We begin with a nanobody that has no convincing modelled position on its target, a toprim domain-containing protein from Erysipelotrichales. Every structure here, and every judgment of stronger, weaker or unchanged binding, is computed rather than measured.

Here is the target: MKNNNSRTLHVFESTIDLLSYLTLEKRKDSIFHRDNYLSIDGATLIGKSITNSTLPVALDHFLNKNDIRTIKLHLDNDRAGKDTTKIIYHHLHEQYEIQDCSPKKYKDVNEQLVKTDVKNHQIRIQ

And our starting binder: QVQLVETGGGLVQPGGSLKLSCAASGSISGFRTVGWYRQAPGKQRELVATMRRRRPPYSEDSVKGRFTISRDNAKNTVYLQMNSLKPEDTAVYYCNAWTARGGTLDYWGQGTQVTVSS

In silico complex, binder last:
């Protein structure tokens, strides 16, 4: 998802996490998608060394075609998500402002949405 | 505080060439990105070309092969070589330099007019 009026890119591990994030943001602000949003469709562990790692292809392609300055990473709160965050930082921190926005209390953004919906549904049943 | 001043705009016939210069009042060697944008009347500002650290120069598809961005850090100057100019390239061209520290150091020039007309 692109917005040419924004230089901020939000990066997610999956399309489900991306859509969950947009649902959560719509609850705060009913108007629109304000930034750019990308799913990289997976995560990578750091193998022997971070210098042997490569930037996710979808992210590299998006950055080559769009004027991005700030990258907000919403990767999973697990080892693979944290390693992917480190890989992205290693390759891009000299070119972009990078913020780690991974979920703190939940494994991923979709779990955050689902647990919020379960609470709301239980309230309505009462 | 860095000031950017664009020069080299003007009136040119289709197929002609211009070289835009963007002089900075301070060092640009520390900027993560330098670039050129343009805005035609009644349109949104659009990216033309950028140079980022450790990446090849980028140009938008509409100008690829015709426009080349470069920079000279010793002279604190960014250039845009524009070849094979077309009427649709008519716009005000803006120089931009940016560093991500805190997201607050985003510098723009005042622009230079490029008009491509027979």
């Amino acid at each position: 998802m692109k917005n040419n009026n924004s230089r901020t890119l939000h990066v997610f591990e999956s399309t489900i996490d991306l859509l969950s994030y947009l649902t959560l943001e719509k609850r705060k602000d009913s108007i629109f998608h304000r930034d750019n949003y990308l799913s990289i469709d997976g995560a990578t562990l750091i193998g022997k060394s971070i210098t042997n790692s490569t930037l996710p292809v979808a992210l590299d392609h998006f950055l080559n075609k769009n004027d991005i300055r700030t990258i907000k990473l919403h990767l999973d709160n697990d080892r693979a998500g944290k390693d992917t965050t480190k890989i992205i930082y290693h390759h891009l921190h000299e070119q972009y402002e990078i913020q780690d926005c991974s979920p703190k209390k939940y494994k991923d953004v979709n779990e955050q949405l689902v647990k919020t919906d379960v609470k709301n549904h239980q309230i309505r049943i009462q | 505080q860095v000031q950017l001043v664009e020069t080299g705009g003007g009136l040119v016939q289709p197929g002609g060439s211009l070289k835009l210069s963007c002089a900075a009042s301070g060092s640009i060697s520390g900027f993560r990105t330098v670039g050129w944008y343009r805005q035609a009347p009644g349109k949104q500002r659009e990216l033309v070309a950028t140079m980022r650290r450790r990446r090849p120069p980028y140009s938008e598809d509409s100008v690829k092969g015709r426009f080349t961005i470069s920079r000279d850090n010793a002279k604190n100057t960014v250039y845009l070589q524009m070849n094979s100019l077309k009427p649709e390239d008519t716009a005000v061209y803006y120089c931009n330099a940016w560093t991500a520290r805190g997201g607050t150091l985003d510098y723009w020039g005042q622009g230079t007019q490029v008009t491509v007309s027979s």

Numbering runs sequentially along each chain, with no antibody scheme. Each round mutates the best design so far, which we call the reference.

## Round 1: positions 54 and 58

Due to p.Arg54Tyr/p.Tyr58Leu, the predicted interaction is greatly reinforced. A credible pose emerges, with the binder's CDR2 resting Tyr54 against target Gln95, and Leu58 against target Lys65, Asn66 and Asp67. Both may supply useful packing, though we cannot credit either alone. This becomes the reference.

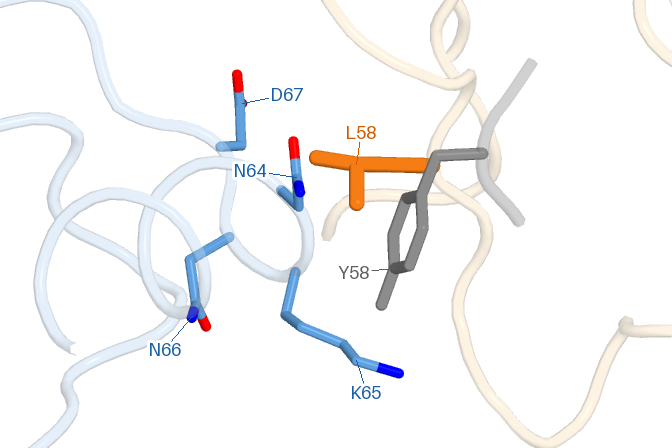
Here is p.Tyr58Leu, old side chain gray and new orange, beside target Asn64 to Asp67 in blue, with the old binder overlaid on the new pose. Throughout, dashed lines are the polar contacts of just the one model drawn; the discussion ignores those that don't recur across predictions.

## Round 2: positions 52 and 55

Our next variant is p.Arg52Tyr/p.Arg55Lys, and the computed verdict is strongly destabilizing for binding. In the reference, binder Arg52 hydrogen-bonds to the target backbone at Leu63, Asn64 and Asn66. Binder Arg55 forms a salt bridge with target Asp60 and hydrogen-bonds to Asn64, Gln95 and Tyr96. The variant has no reliable pose, perhaps because neither replacement reproduces arginine's fan of hydrogen-bond donors.

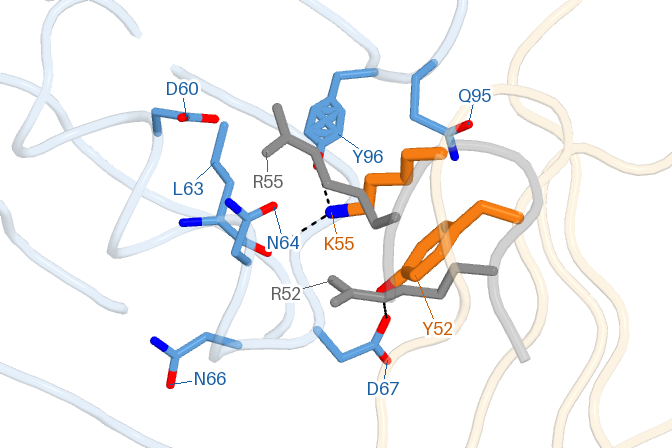
We see p.Arg52Tyr/p.Arg55Lys near target Asp60, Leu63, Asn64 and Asn66.

## Round 3: positions 55 and 58

For this complex, p.Arg55Pro/p.Leu58Ile is predicted to reduce affinity sharply. No dependable pose remains. Proline cannot make arginine's salt bridge to target Asp60, and isoleucine branches closer to the backbone than leucine, so either could unsettle CDR2.

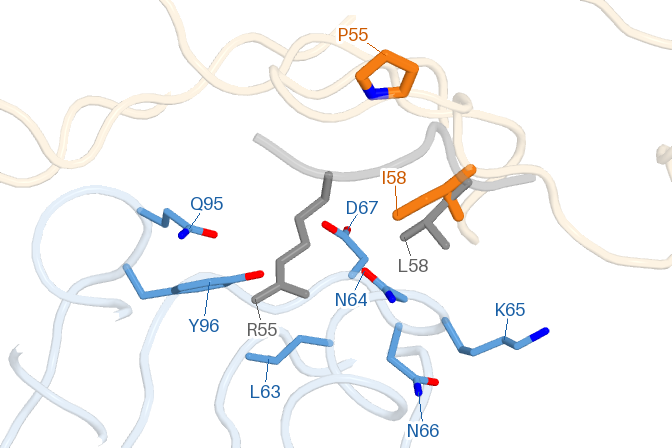
Here p.Arg55Pro/p.Leu58Ile is overlaid on the earlier pose, beside target Leu63 to Asp67.

## Round 4: position 106

With p.Asp106Asn, the modelled interaction is severely undermined. In the reference, this CDR3 aspartate forms a salt bridge with target Arg7; with asparagine, the binder cannot be placed reliably. The side chains are similar in size, suggesting that the negative charge matters.

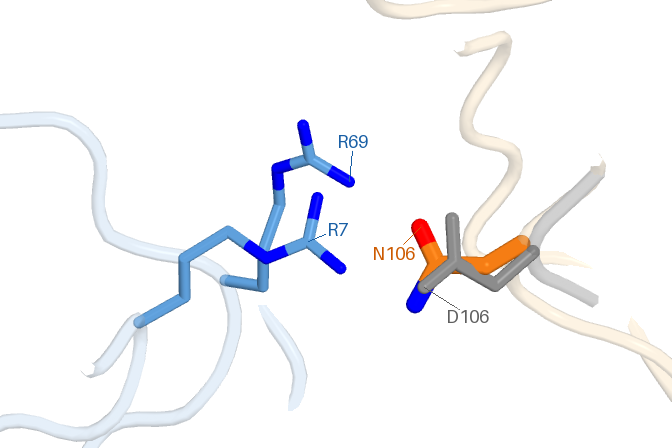
This is p.Asp106Asn beside target Arg7 and Arg69.

## Round 5: position 52

For p.Arg52Lys, the predicted verdict is destabilizing for binding. Lysine trades arginine's bonds to the target backbone at Leu63, Asn64 and Asn66 for a backbone bond at Ile68 and packing on Tyr96. Other contacts shift too, including loss of binder Asp106's salt bridge. Positive charge alone seems insufficient here.

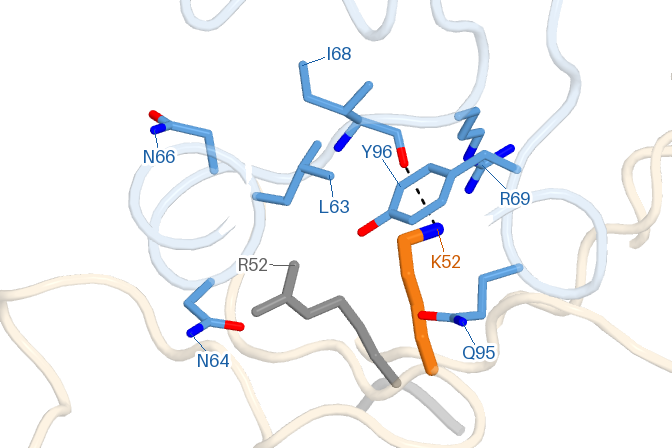
We see p.Arg52Lys among target Leu63, Asn64, Asn66, Ile68 and Tyr96.

## Round 6: position 54

In the modelled complex, p.Tyr54Phe is roughly affinity-neutral. Either ring lies against target Gln95, so the hydroxyl appears dispensable. Binder Asp106 loses its bridge to target Arg7 here too, which warns us against explaining round 4 by that contact alone. We keep tyrosine.

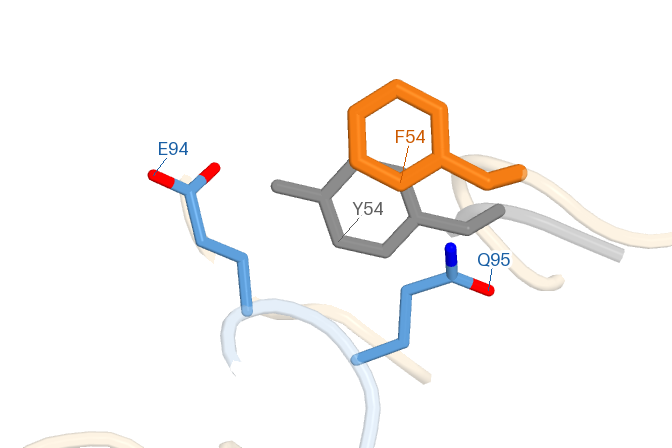
Here is p.Tyr54Phe beside target Glu94 and Gln95.

## Round 7: position 32

Due to p.Arg32His, the computed interaction is reinforced. This CDR1 residue keeps its hydrogen bond to target Glu94's backbone, while its packing moves from Glu94 to Gln95. The compact ring may fit better, even though binder Arg55 loses its bond to target Gln95. We carry histidine forward.

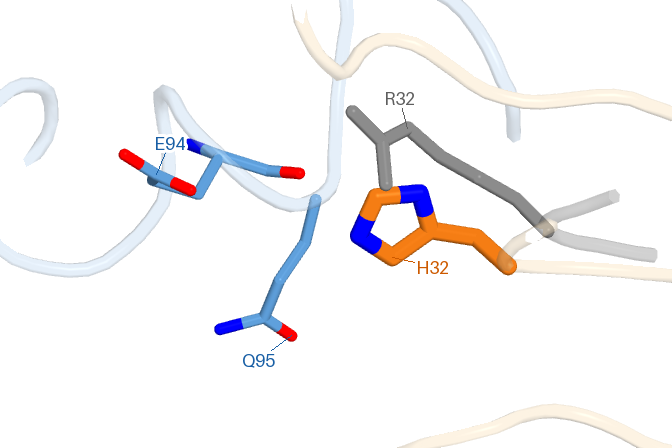
This is p.Arg32His with target Glu94 and Gln95.

## Round 8: position 58

The mutation is p.Leu58Arg, and the prediction is strongly destabilizing for binding. Leucine lies along target Lys65, Asn66 and Asp67, whereas arginine yields no trustworthy pose. Despite the nearby aspartate, this spot seems to prefer compact, nonpolar packing.

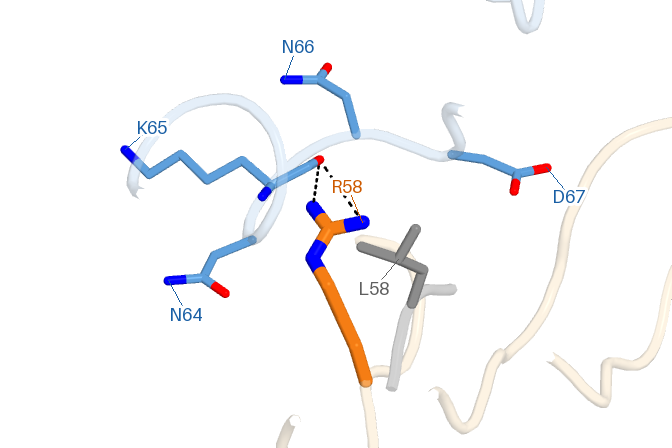
We see p.Leu58Arg beside target Asn64 to Asp67.

## Round 9: positions 56 and 96

The p.Pro56Leu/p.Asn96Asp variant is expected to reduce affinity. In CDR2, proline's packing against target Asn64 goes, and leucine finds no lasting contact. In the framework, aspartate replaces a hydrogen bond to target Arg69 with salt bridges to Arg7 and Arg69. Losing proline's rigidity might outweigh those bridges, but we cannot separate the mutations.

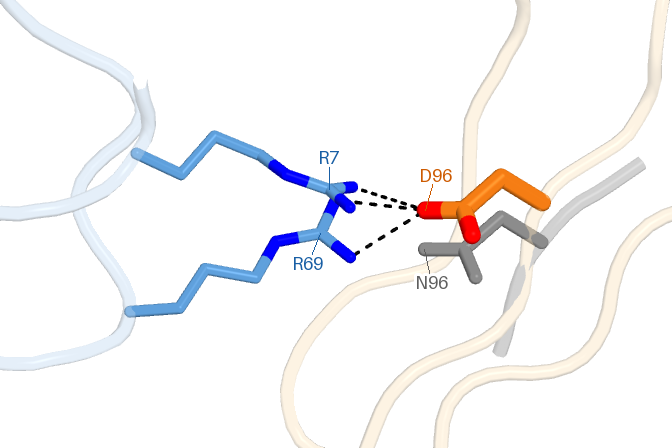
Here is p.Asn96Asp near target Arg7 and Arg69.

## Round 10: positions 100 and 103

With p.Ala100Ile/p.Gly103Thr, the predicted interaction is reinforced. Isoleucine touches target Tyr96, as alanine does, while binder position 103 has no persistent contact before or after. Elsewhere, binder Thr104 gains packing on target Arg69, binder Asn96 switches its hydrogen bond to target Arg7, and other framework bonds rearrange. More nonpolar surface or a stiffer CDR3 could be responsible. Both mutations enter the reference.

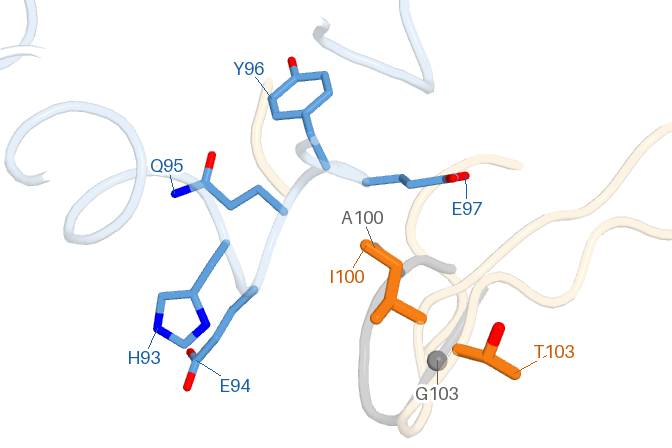
This is p.Ala100Ile/p.Gly103Thr beside target His93 to Glu97.

## Round 11: position 104

For p.Thr104Val, the computed verdict is about neutral for binding. Valine gives up threonine's hydrogen bond to target Glu97 but rests against both Glu97 and Arg69, so packing may be enough. Threonine stays.

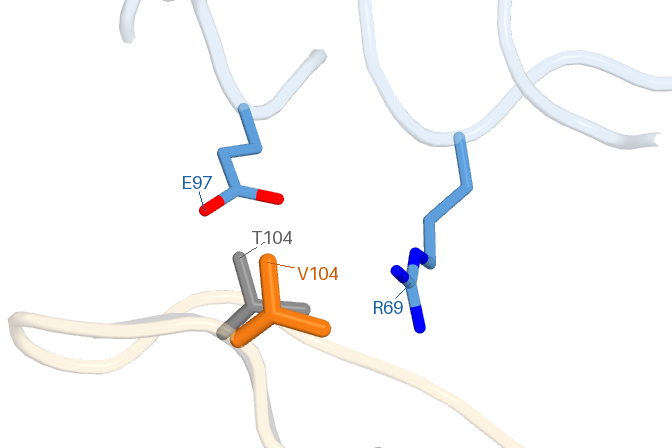
We see p.Thr104Val with target Arg69 and Glu97.

## Round 12: position 100

In the predicted complex, p.Ile100Leu is essentially affinity-neutral. Leucine still meets target Tyr96 and also reaches Glu97, suggesting room for either branching pattern. We retain isoleucine.

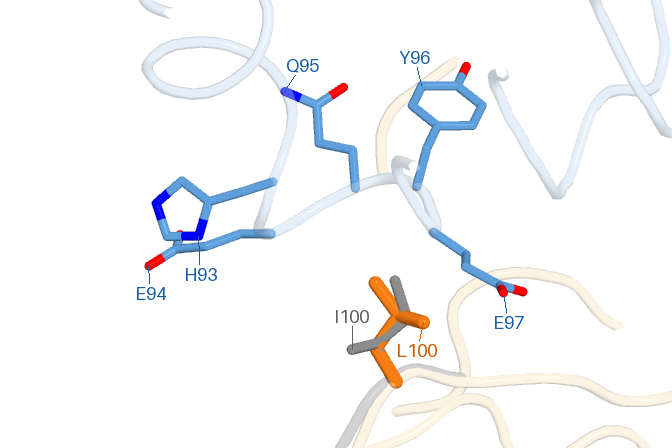
Here is p.Ile100Leu beside target His93 to Glu97.

## Round 13: positions 56 and 58

Due to p.Pro56Val/p.Leu58Lys, the modelled interaction is greatly undermined. Valine only grazes target Asn64, where proline packs. Lysine touches target Lys65 and bonds to its backbone, but loses leucine's contact with Asn66 and Asp67. The new bond apparently cannot repay the lost packing.

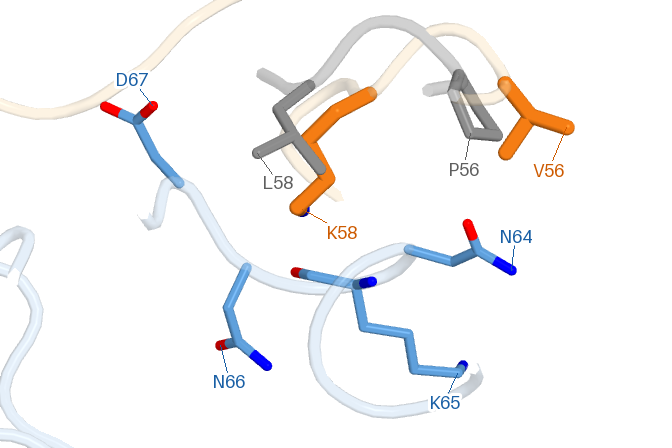
This is p.Pro56Val/p.Leu58Lys near target Asn64 to Asp67.

## Round 14: positions 52 and 55

Take p.Arg52His/p.Arg55His: the predicted verdict is strongly destabilizing for binding. No credible pose survives. Histidines are shorter and mostly uncharged, so they probably cannot sustain the arginines' network around target Asp60, Leu63 and Asn64.

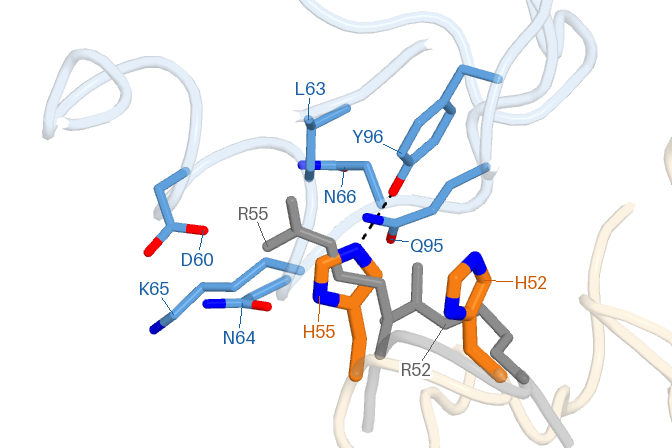
We see p.Arg52His/p.Arg55His among target Asp60, Leu63, Asn64 and Asn66.

## Round 15: positions 54 and 104

For this complex, p.Tyr54Lys/p.Thr104Asp is computed to reduce affinity greatly. Lysine still touches target Gln95, though without a ring, while aspartate loses threonine's hold on target Arg69 and Glu97. Repulsion from Glu97 is plausible, but either mutation could contribute.

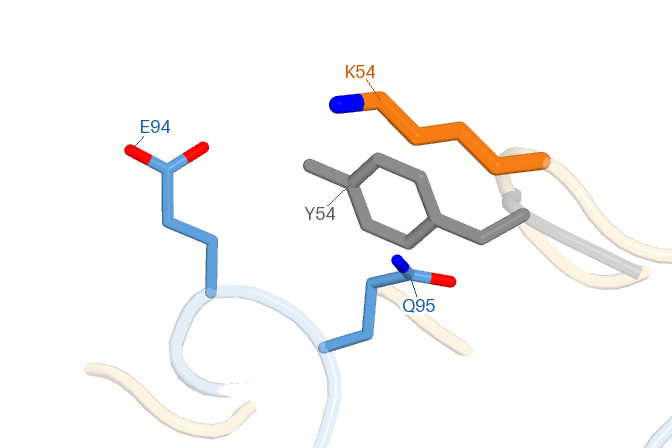
Here is p.Tyr54Lys beside target Glu94 and Gln95.

## What this target wants

Our best design is the reference from round 10, carrying p.Arg32His/p.Arg54Tyr/p.Tyr58Leu/p.Ala100Ile/p.Gly103Thr. It has a confidently modelled interface and is predicted to bind far better than the start.

Its sequence is: QVQLVETGGGLVQPGGSLKLSCAASGSISGFHTVGWYRQAPGKQRELVATMRRYRPPLSEDSVKGRFTISRDNAKNTVYLQMNSLKPEDTAVYYCNAWTIRGTTLDYWGQGTQVTVSS

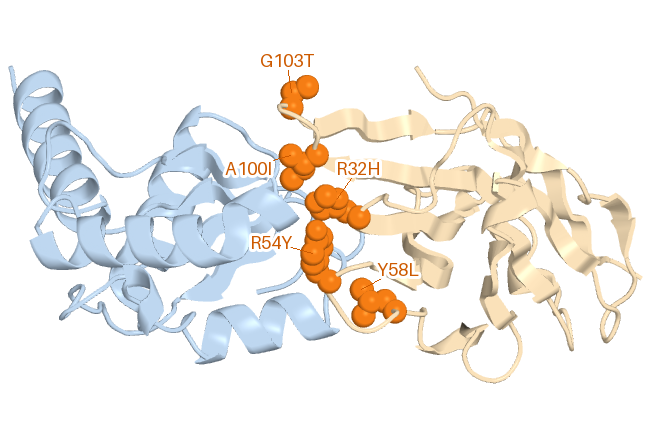
The whole final complex shows the target in pale blue and the binder in pale orange, with mutated side chains as orange spheres.

The predictions favor an interface built around the binder's CDR2: Arg52 bonding to the target backbone at a helix end, Arg55 paired with target Asp60, and Leu58 lying along target Lys65 to Asp67. They favor keeping binder Pro56 too, although it is never changed alone, and accept tyrosine or phenylalanine at 54.

Around that core, they favor binder His32 against target Glu94 and Gln95, and binder Asp106, which in the final design bridges to target Arg7 and Arg69. Binder position 100 takes isoleucine or leucine against target Tyr96, and binder position 104 takes threonine or valine.

On this computed evidence, avoid replacing the binder's arginines at 52 and 55, neutralizing 106, or putting a long, positive side chain at 58. Be wary also of combining lysine at 54 with aspartate at 104.